The target is an IPExxxVDY family protein from Mesonia.

Target sequence: MAVNKLVLDSLVEDDFTLIAIHCSAEVYKVVFNINKLLGLSLKREPTDVDYNYPEGLAFYELYKYYNQSEGCDYYIVSNKCKVKALHLQSNGSLFKNETKRITNLVPEFKNVDCFLKIENTNQVVITKELLQDINKIKEIVTAYQIEVTQIKSIENLIFS

Starting minibinder: SIAGMTPDERVNYLYDAIMAAAEERARESGEDVSRTVAEFLDRASPFLIDLYRELRRIEAAQQ

In silico complex, binder last:
Amino acid sequence: MAVNKLVLDSLVEDDFTLIAIHCSAEVYKVVFNINKLLGLSLKREPTDVDYNYPEGLAFYELYKYYNQSEGCDYYIVSNKCKVKALHLQSNGSLFKNETKRITNLVPEFKNVDCFLKIENTNQVVITKELLQDINKIKEIVTAYQIEVTQIKSIENLIFS
Amino acid sequence: SIAGMTPDERVNYLYDAIMAAAEERARESGEDVSRTVAEFLDRASPFLIDLYRELRRIEAAQQ
């Protein structure tokens, strides 16, 4: 048990960097300011990250950018979503209605608004100075690095 | 009165004005406001970020 977990953690631990973001604005405003600060071009993916819950579907916004010069993939993903029940209307059309339940993409981090994920084979290092600069963004209440080994739901952060 | 704003403040002011207009337009057309706003931002963001960089360059040259 413990040996298998240690092997899995070591294989994943160096594959990506994860930053938790608590923000006072919509995720797309955070994305804009991250693009501005880091010189990225994160764009909203046409398909959200979707999950099924007993009362309906949750769709988490996903933004992606591949930096060719660094060889890195950058993602911002929402961690909060109101569950949407699917309703079939009498005319045969499909429509969603939001419930009041808020779900989390990563349930062990309920208060996090979104994540910045950086993935590459050579690692992009988020320096203390860069993280300090991220924390100066007006719409960011706080941002901090999460140790990947502390994430139980890590498979929910694999996009593609 | 944009005079006296930092490059960051100016760009965020313009961003907010553009997004308010985009939200109103999406609401009037009955489209999904969240996705429409994100798509409009994707088109506007490069210009706003280029503006930010130019304003930063001007500010640095004055120091």

Every structure and outcome here is a computed prediction, and none rests on a binding measurement.

Q: What do D8Q in the binder's helix 1 and R35D in its helix 2 do to the starting design?

A: They are predicted to impair binding greatly, leaving no reliable pose. D8 forms a salt bridge with target K36, and R35 with target D48. Neutralizing one and reversing the other probably removes both attractions.

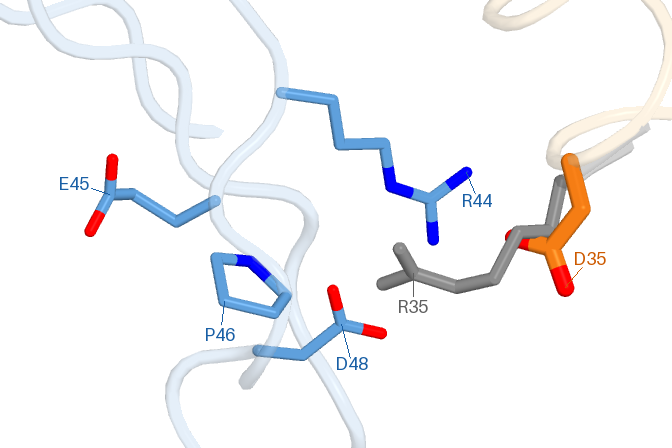
R35D overlaid on the parent's pose near target R44, E45, P46 and D48, with the old side chain gray, the new one orange and target residues blue. Dashes in these pictures mark polar contacts in a single prediction; some don't hold up in repeat predictions, and the text doesn't count them.

Q: How does a variant with L41R and Y52W, both in helix 2, fare?

A: It is a far poorer predicted binder, with no dependable placement. L41 rests on target Y28 and F32, an aromatic patch likely to resist a buried charge. Replacing Y52, which lies against target K36, may also contribute.

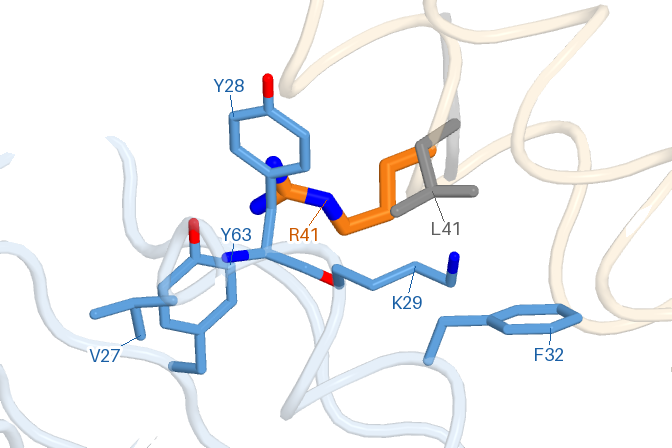
L41R overlaid on the parent's pose beside target Y28, F32 and Y63.

Q: What follows from N12K and S45P?

A: Predicted binding is much weaker, and the pose is uncertain. N12 only grazes target K29 and K36, but lysine could repel them. S45 sits against target F32, where proline may distort helix 2.

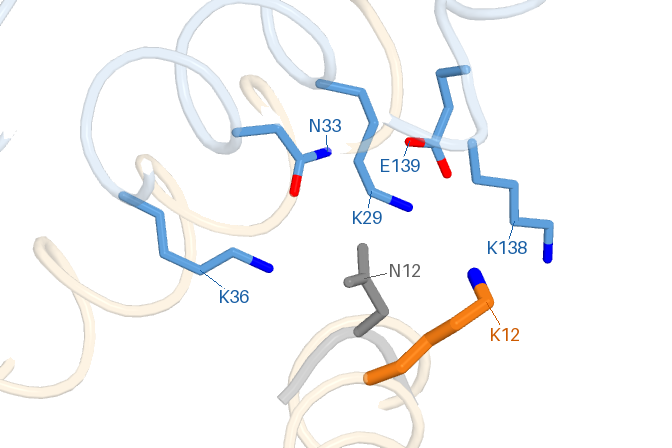
N12K overlaid on the parent's pose near target K29, N33 and K36.

Q: What about D8E with L41F?

A: This variant is expected to be a weaker binder. E8 keeps the salt bridge to target K36, and F41 reaches beyond target Y28 and F32 to V31 and Y63. Binder S45 loses touch with target F32, but the contacts do not clearly explain the decline.

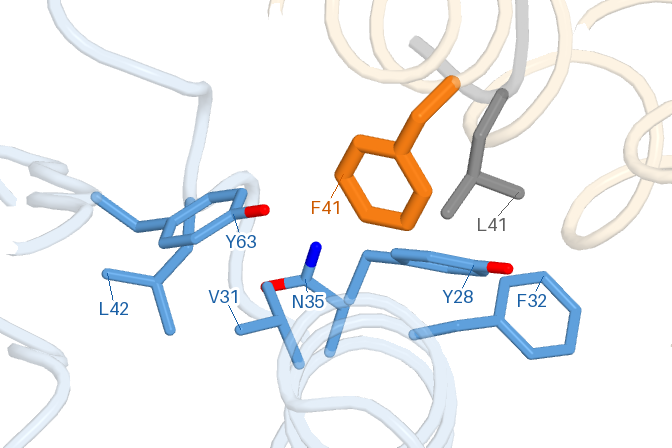
L41F among target Y28, V31, F32 and Y63.

Q: How do the helix 2 neighbors L41W and D42N perform?

A: They are predicted to improve binding greatly, and this variant becomes the parent. W41 extends leucine's packing to target V31 and Y63, and hydrogen-bonds to the backbone of target Y28, plausibly through its ring NH. N42 stays against target K43 and adds packing and a backbone hydrogen bond at R44. These gains seem to outweigh binder S34's lost hydrogen bonds, though neither change is tested alone.

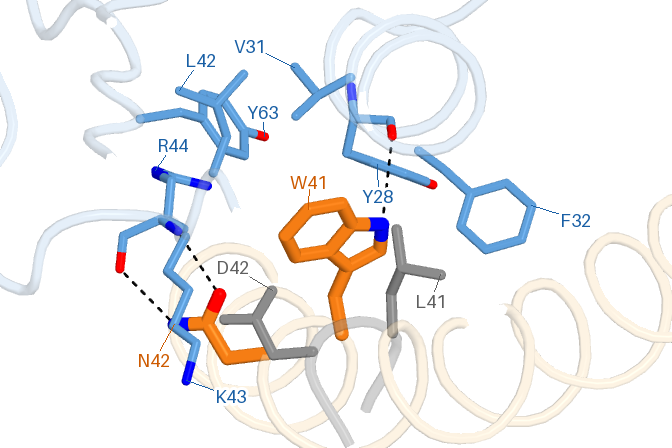
L41W and D42N with target Y28, V31, F32, K43, R44 and Y63.

Q: What happens when helix 1 receives V11T and E23R?

A: The result is a better predicted binder, and both changes carry forward. T11 trades valine's packing on target F32 for a hydrogen bond to K36. Position 23 exchanges a hydrogen bond to target Y28 for a salt bridge with E26, while binder N12 gains a hydrogen bond to target N33. Better polar pairing may account for the gain.

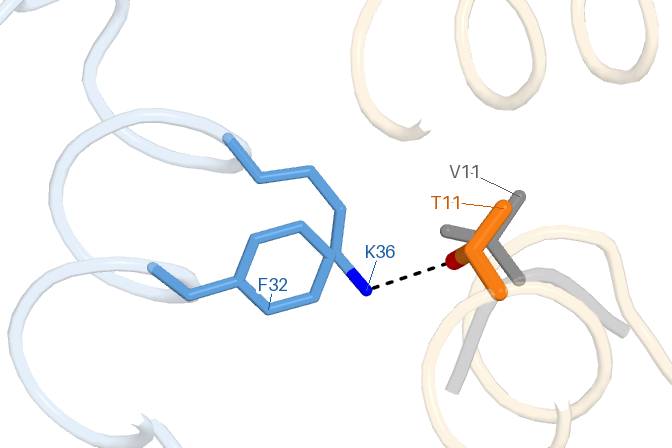
V11T beside target F32 and K36.

Q: And T11N with N42T?

A: The pair is predicted to be highly damaging, and no trustworthy pose emerges. T11 hydrogen-bonds to target K36, and N42 to the backbone of target R44. The replacements are still polar, but their shapes may not suit those bonds.

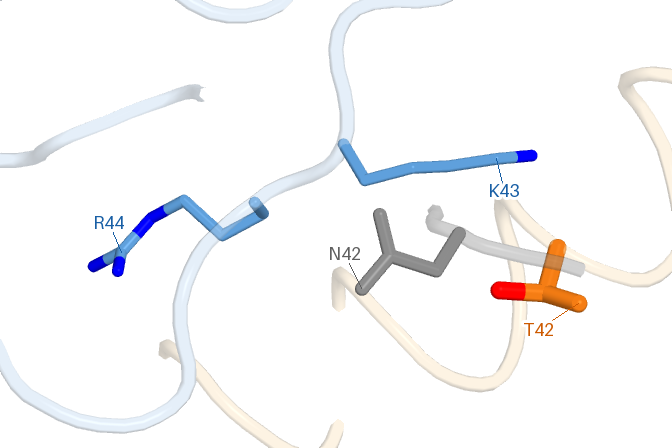
N42T overlaid on the parent's pose beside target K43 and R44.

Q: What is the effect of D8K and Y52H?

A: Predicted binding is far weaker, without a settled pose. Lysine puts a positive charge where D8 pairs with target K36, probably causing repulsion. Histidine also offers less surface than Y52, which covers target K36 and L37.

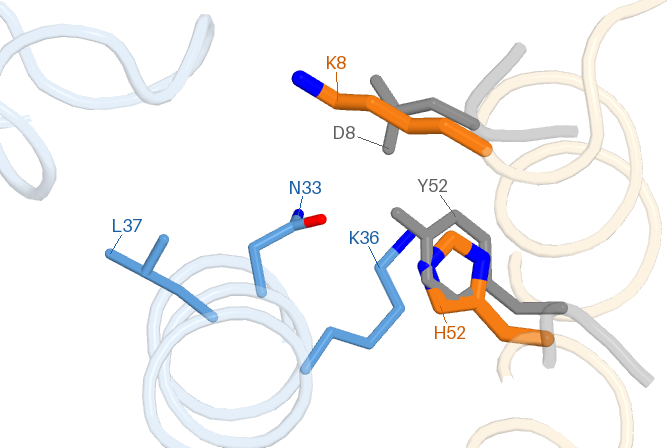
D8K and Y52H near target N33, K36 and L37.

Q: How does R10L with I49L compare with the parent?

A: It is expected to be a much weaker binder. Position 10 has no stable target contact either way. L49 retains isoleucine's packing on target N35 and K36 but loses F32, and binder R23 loses its salt bridge to target E26. Isoleucine's branching may fit better here, although R10L could affect the binder's own fold.

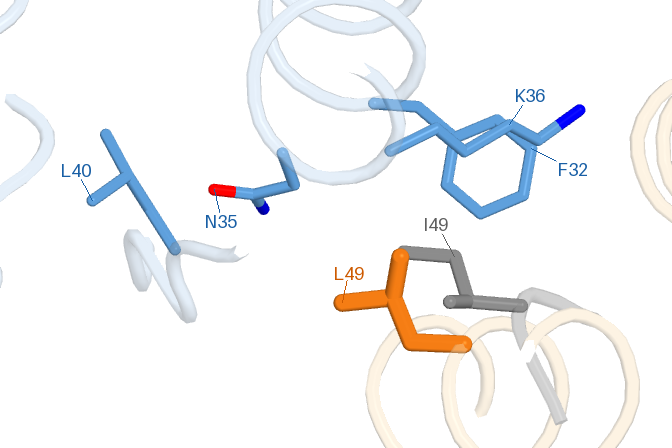
I49L near target F32, N35 and K36.

Q: What if I49L is paired with S34P?

A: This is also a far poorer predicted binder, now lacking a credible pose. S34 only brushes target Y28 and R44, though proline could disturb helix 2. The shared I49L casts suspicion on leucine without isolating it.

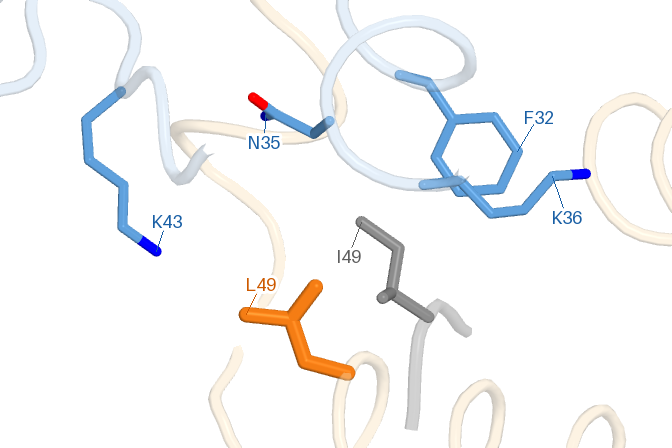
I49L overlaid on the parent's pose near target F32, N35 and K36.

Q: What comes of Y15L in helix 1 and S45T in helix 2?

A: They are predicted to be advantageous, giving a new parent. L15 gives up tyrosine's hydrogen bonds to the target backbone and its packing on K29, and lies against Y28 and F32. T45, like serine, touches target F32. Binder T11 regains target F32 and binder D16 hydrogen-bonds to target Y28, suggesting a closer fit around these rings.

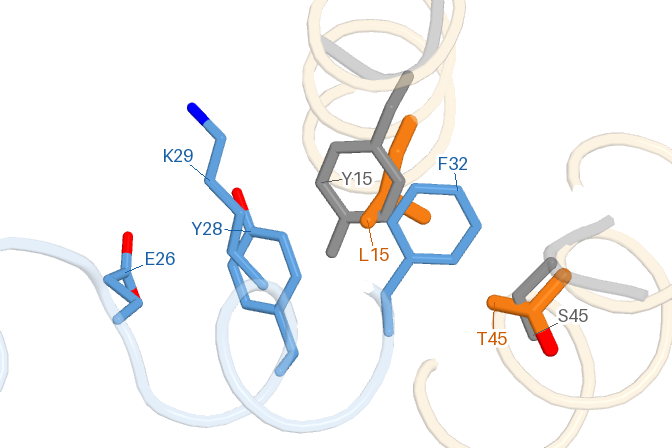
Y15L and S45T near target Y28, K29 and F32.

Q: How do R23F and W41R fare?

A: They are predicted to impair binding severely, with no convincing pose. F23 cannot make arginine's salt bridge to target E26. R41 puts a charge in tryptophan's largely hydrophobic site, probably a poor match, as with L41R.

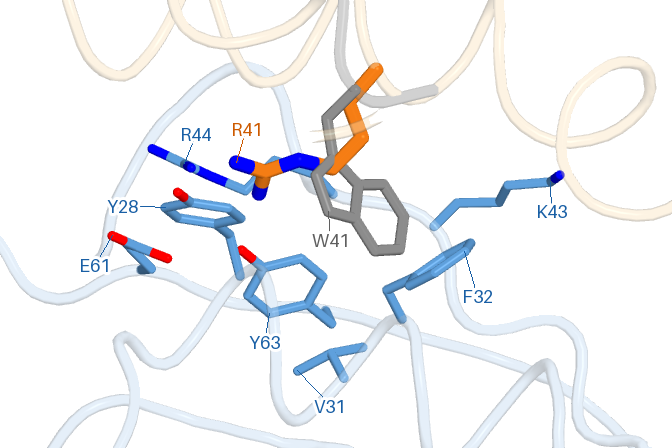
W41R overlaid on the parent's pose among target Y28, V31, F32 and Y63.

Q: What do D16L and N42Q do?

A: Predicted binding is much weaker, and the binder cannot be placed reliably. Leucine can replace neither D16's salt bridge to target K29 nor its hydrogen bond to Y28. Glutamine may be too long to reproduce N42's bond to the target R44 backbone.

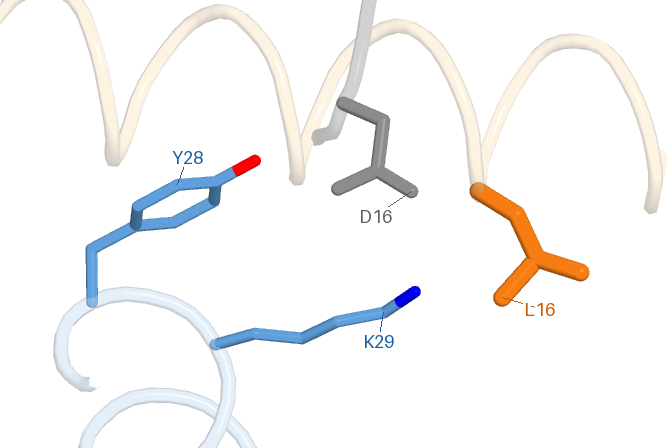
D16L overlaid on the parent's pose beside target Y28 and K29.

Q: What about N12I with W41F?

A: Predicted binding is about the same, so the parent stays. I12 loses the hydrogen bond to target N33 but adds packing on F32. F41 keeps target Y28, V31 and Y63, while losing F32, L42, K43 and the backbone hydrogen bond. The new packing may compensate, and that bond appears dispensable here.

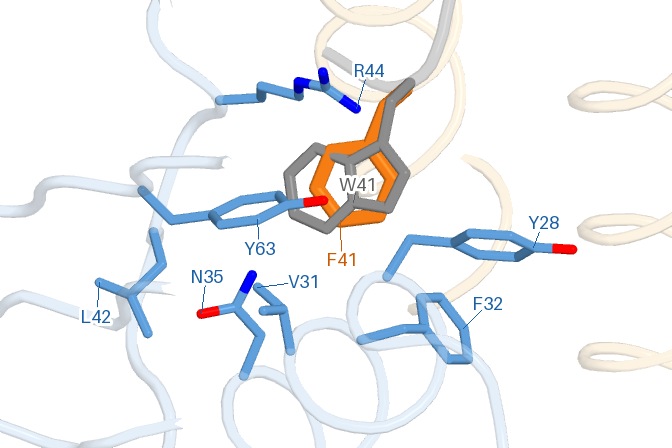
W41F among target Y28, V31, F32 and Y63.

Q: How does the parent respond to D16E and R35K?

A: Both together are predicted to be tolerated, with no gain to carry forward. E16 loses the hydrogen bond to target Y28 but keeps the salt bridge to K29, suggesting that charge matters more. Position 35 now only skims target P46, as either arginine or lysine.

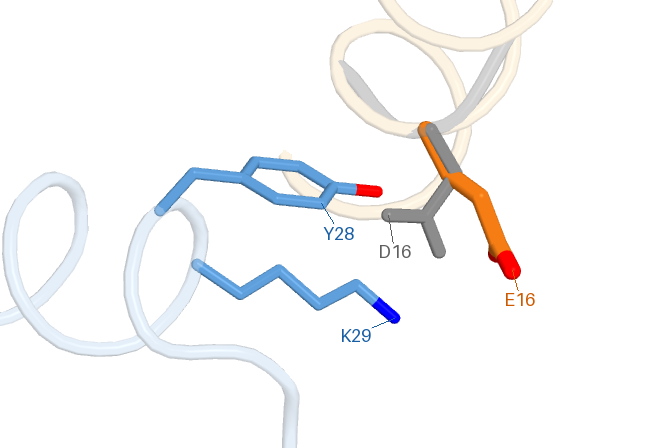
D16E beside target Y28 and K29.

Q: And to L15I with V37A?

A: Predicted binding hardly changes, and neither is kept. I15 covers target Y28 and F32 as leucine does. Position 37 scarcely reaches target R44 before or after, so trimming it probably costs little.

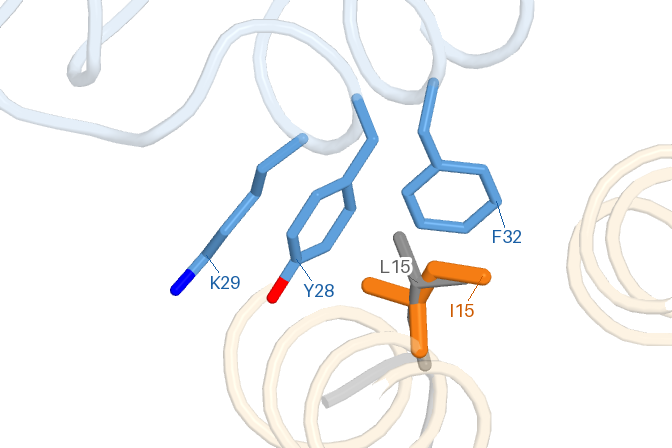
L15I near target Y28, K29 and F32.

Q: What results from N12T and T45S?

A: The variant is a comparable predicted binder and is not adopted. T12 stays against target K29 without the hydrogen bond to N33, and S45 retains only faint contact with target F32. This hints that S45T was not the main source of the earlier gain.

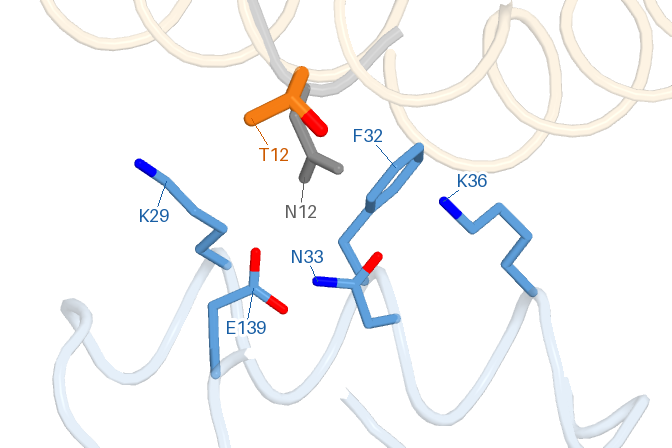
N12T near target K29, F32 and N33.

Q: What happens with L15F and W41L?

A: This is expected to be a weaker binder. F15 adds target K29 to leucine's contacts, but L41 keeps only target Y63 from tryptophan's broad footprint and loses the backbone bond. An underfilled site is a plausible cause, though F15 may contribute.

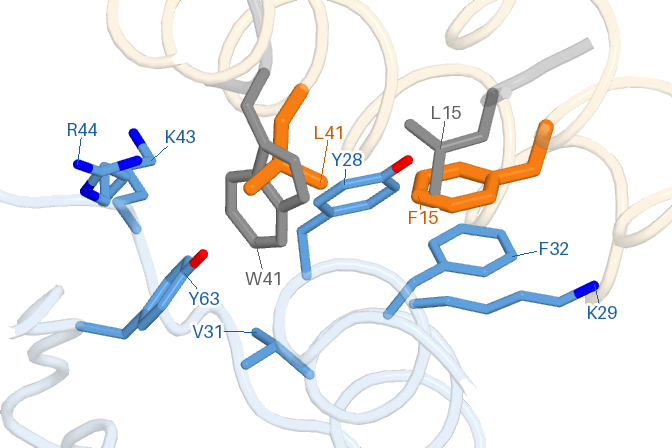
W41L and L15F around target Y28, K29, F32 and Y63.

Q: How do M19T and L48Y perform?

A: They are predicted to be very damaging, leaving the pose unresolved. M19 in helix 1 lies on target Y28, and L48 in helix 2 on target F32. Threonine may be too short and tyrosine too bulky to preserve that packing.

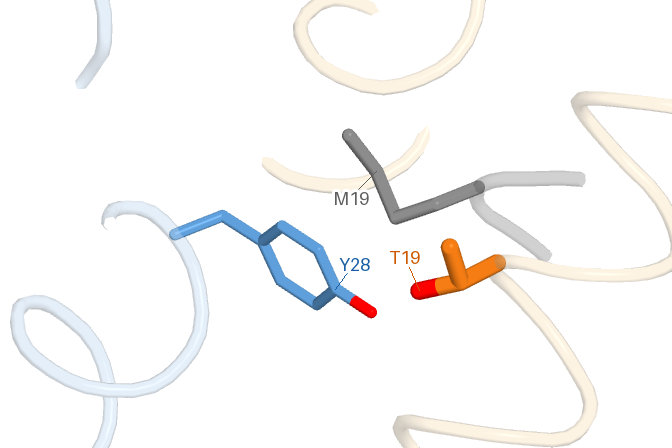
M19T overlaid on the parent's pose beside target Y28.

The best design overall carries V11T, Y15L, E23R, L41W, D42N and S45T. It is a far better predicted binder than the start, with a confidently modelled interface.

Final sequence: SIAGMTPDERTNYLLDAIMAAARERARESGEDVSRTVAEFWNRATPFLIDLYRELRRIEAAQQ

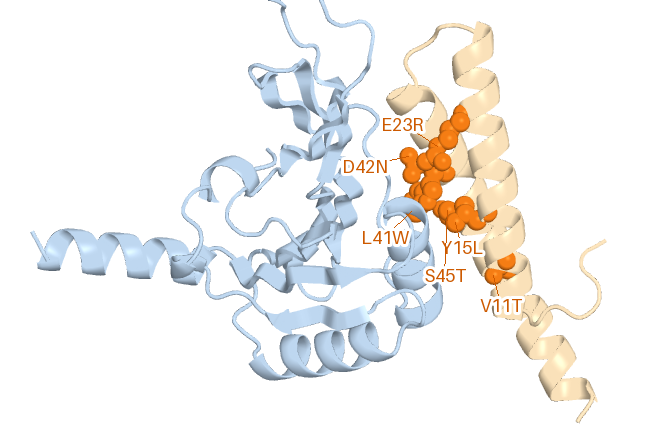
The final complex, with the target pale blue, the binder pale orange and side chains that differ from the start as orange spheres.

The predictions favor a binder that covers target Y28 and F32 with hydrophobic side chains. That means a large aromatic at binder position 41, preferably tryptophan, with leucine or isoleucine at 15, supported by M19, L48 and I49. Binder Y52 extends the packing to target K36 and L37.

Around this core, they favor acidic residues at binder positions 8 and 16 facing target K36 and K29, R23 facing target E26, T11 near target K36, and N42 against the target R44 backbone. Binder positions 12, 35 and 37 allow some variation, and 45 accepts serine or threonine.

The changes to avoid, though all were tested in pairs, are arginine at binder position 41, lysine at 8 or 12, loss of the acid at 8 or 16, and proline at 34 or 45. Even the conservative-looking I49L, N42Q and N42T appear only in much poorer predicted binders.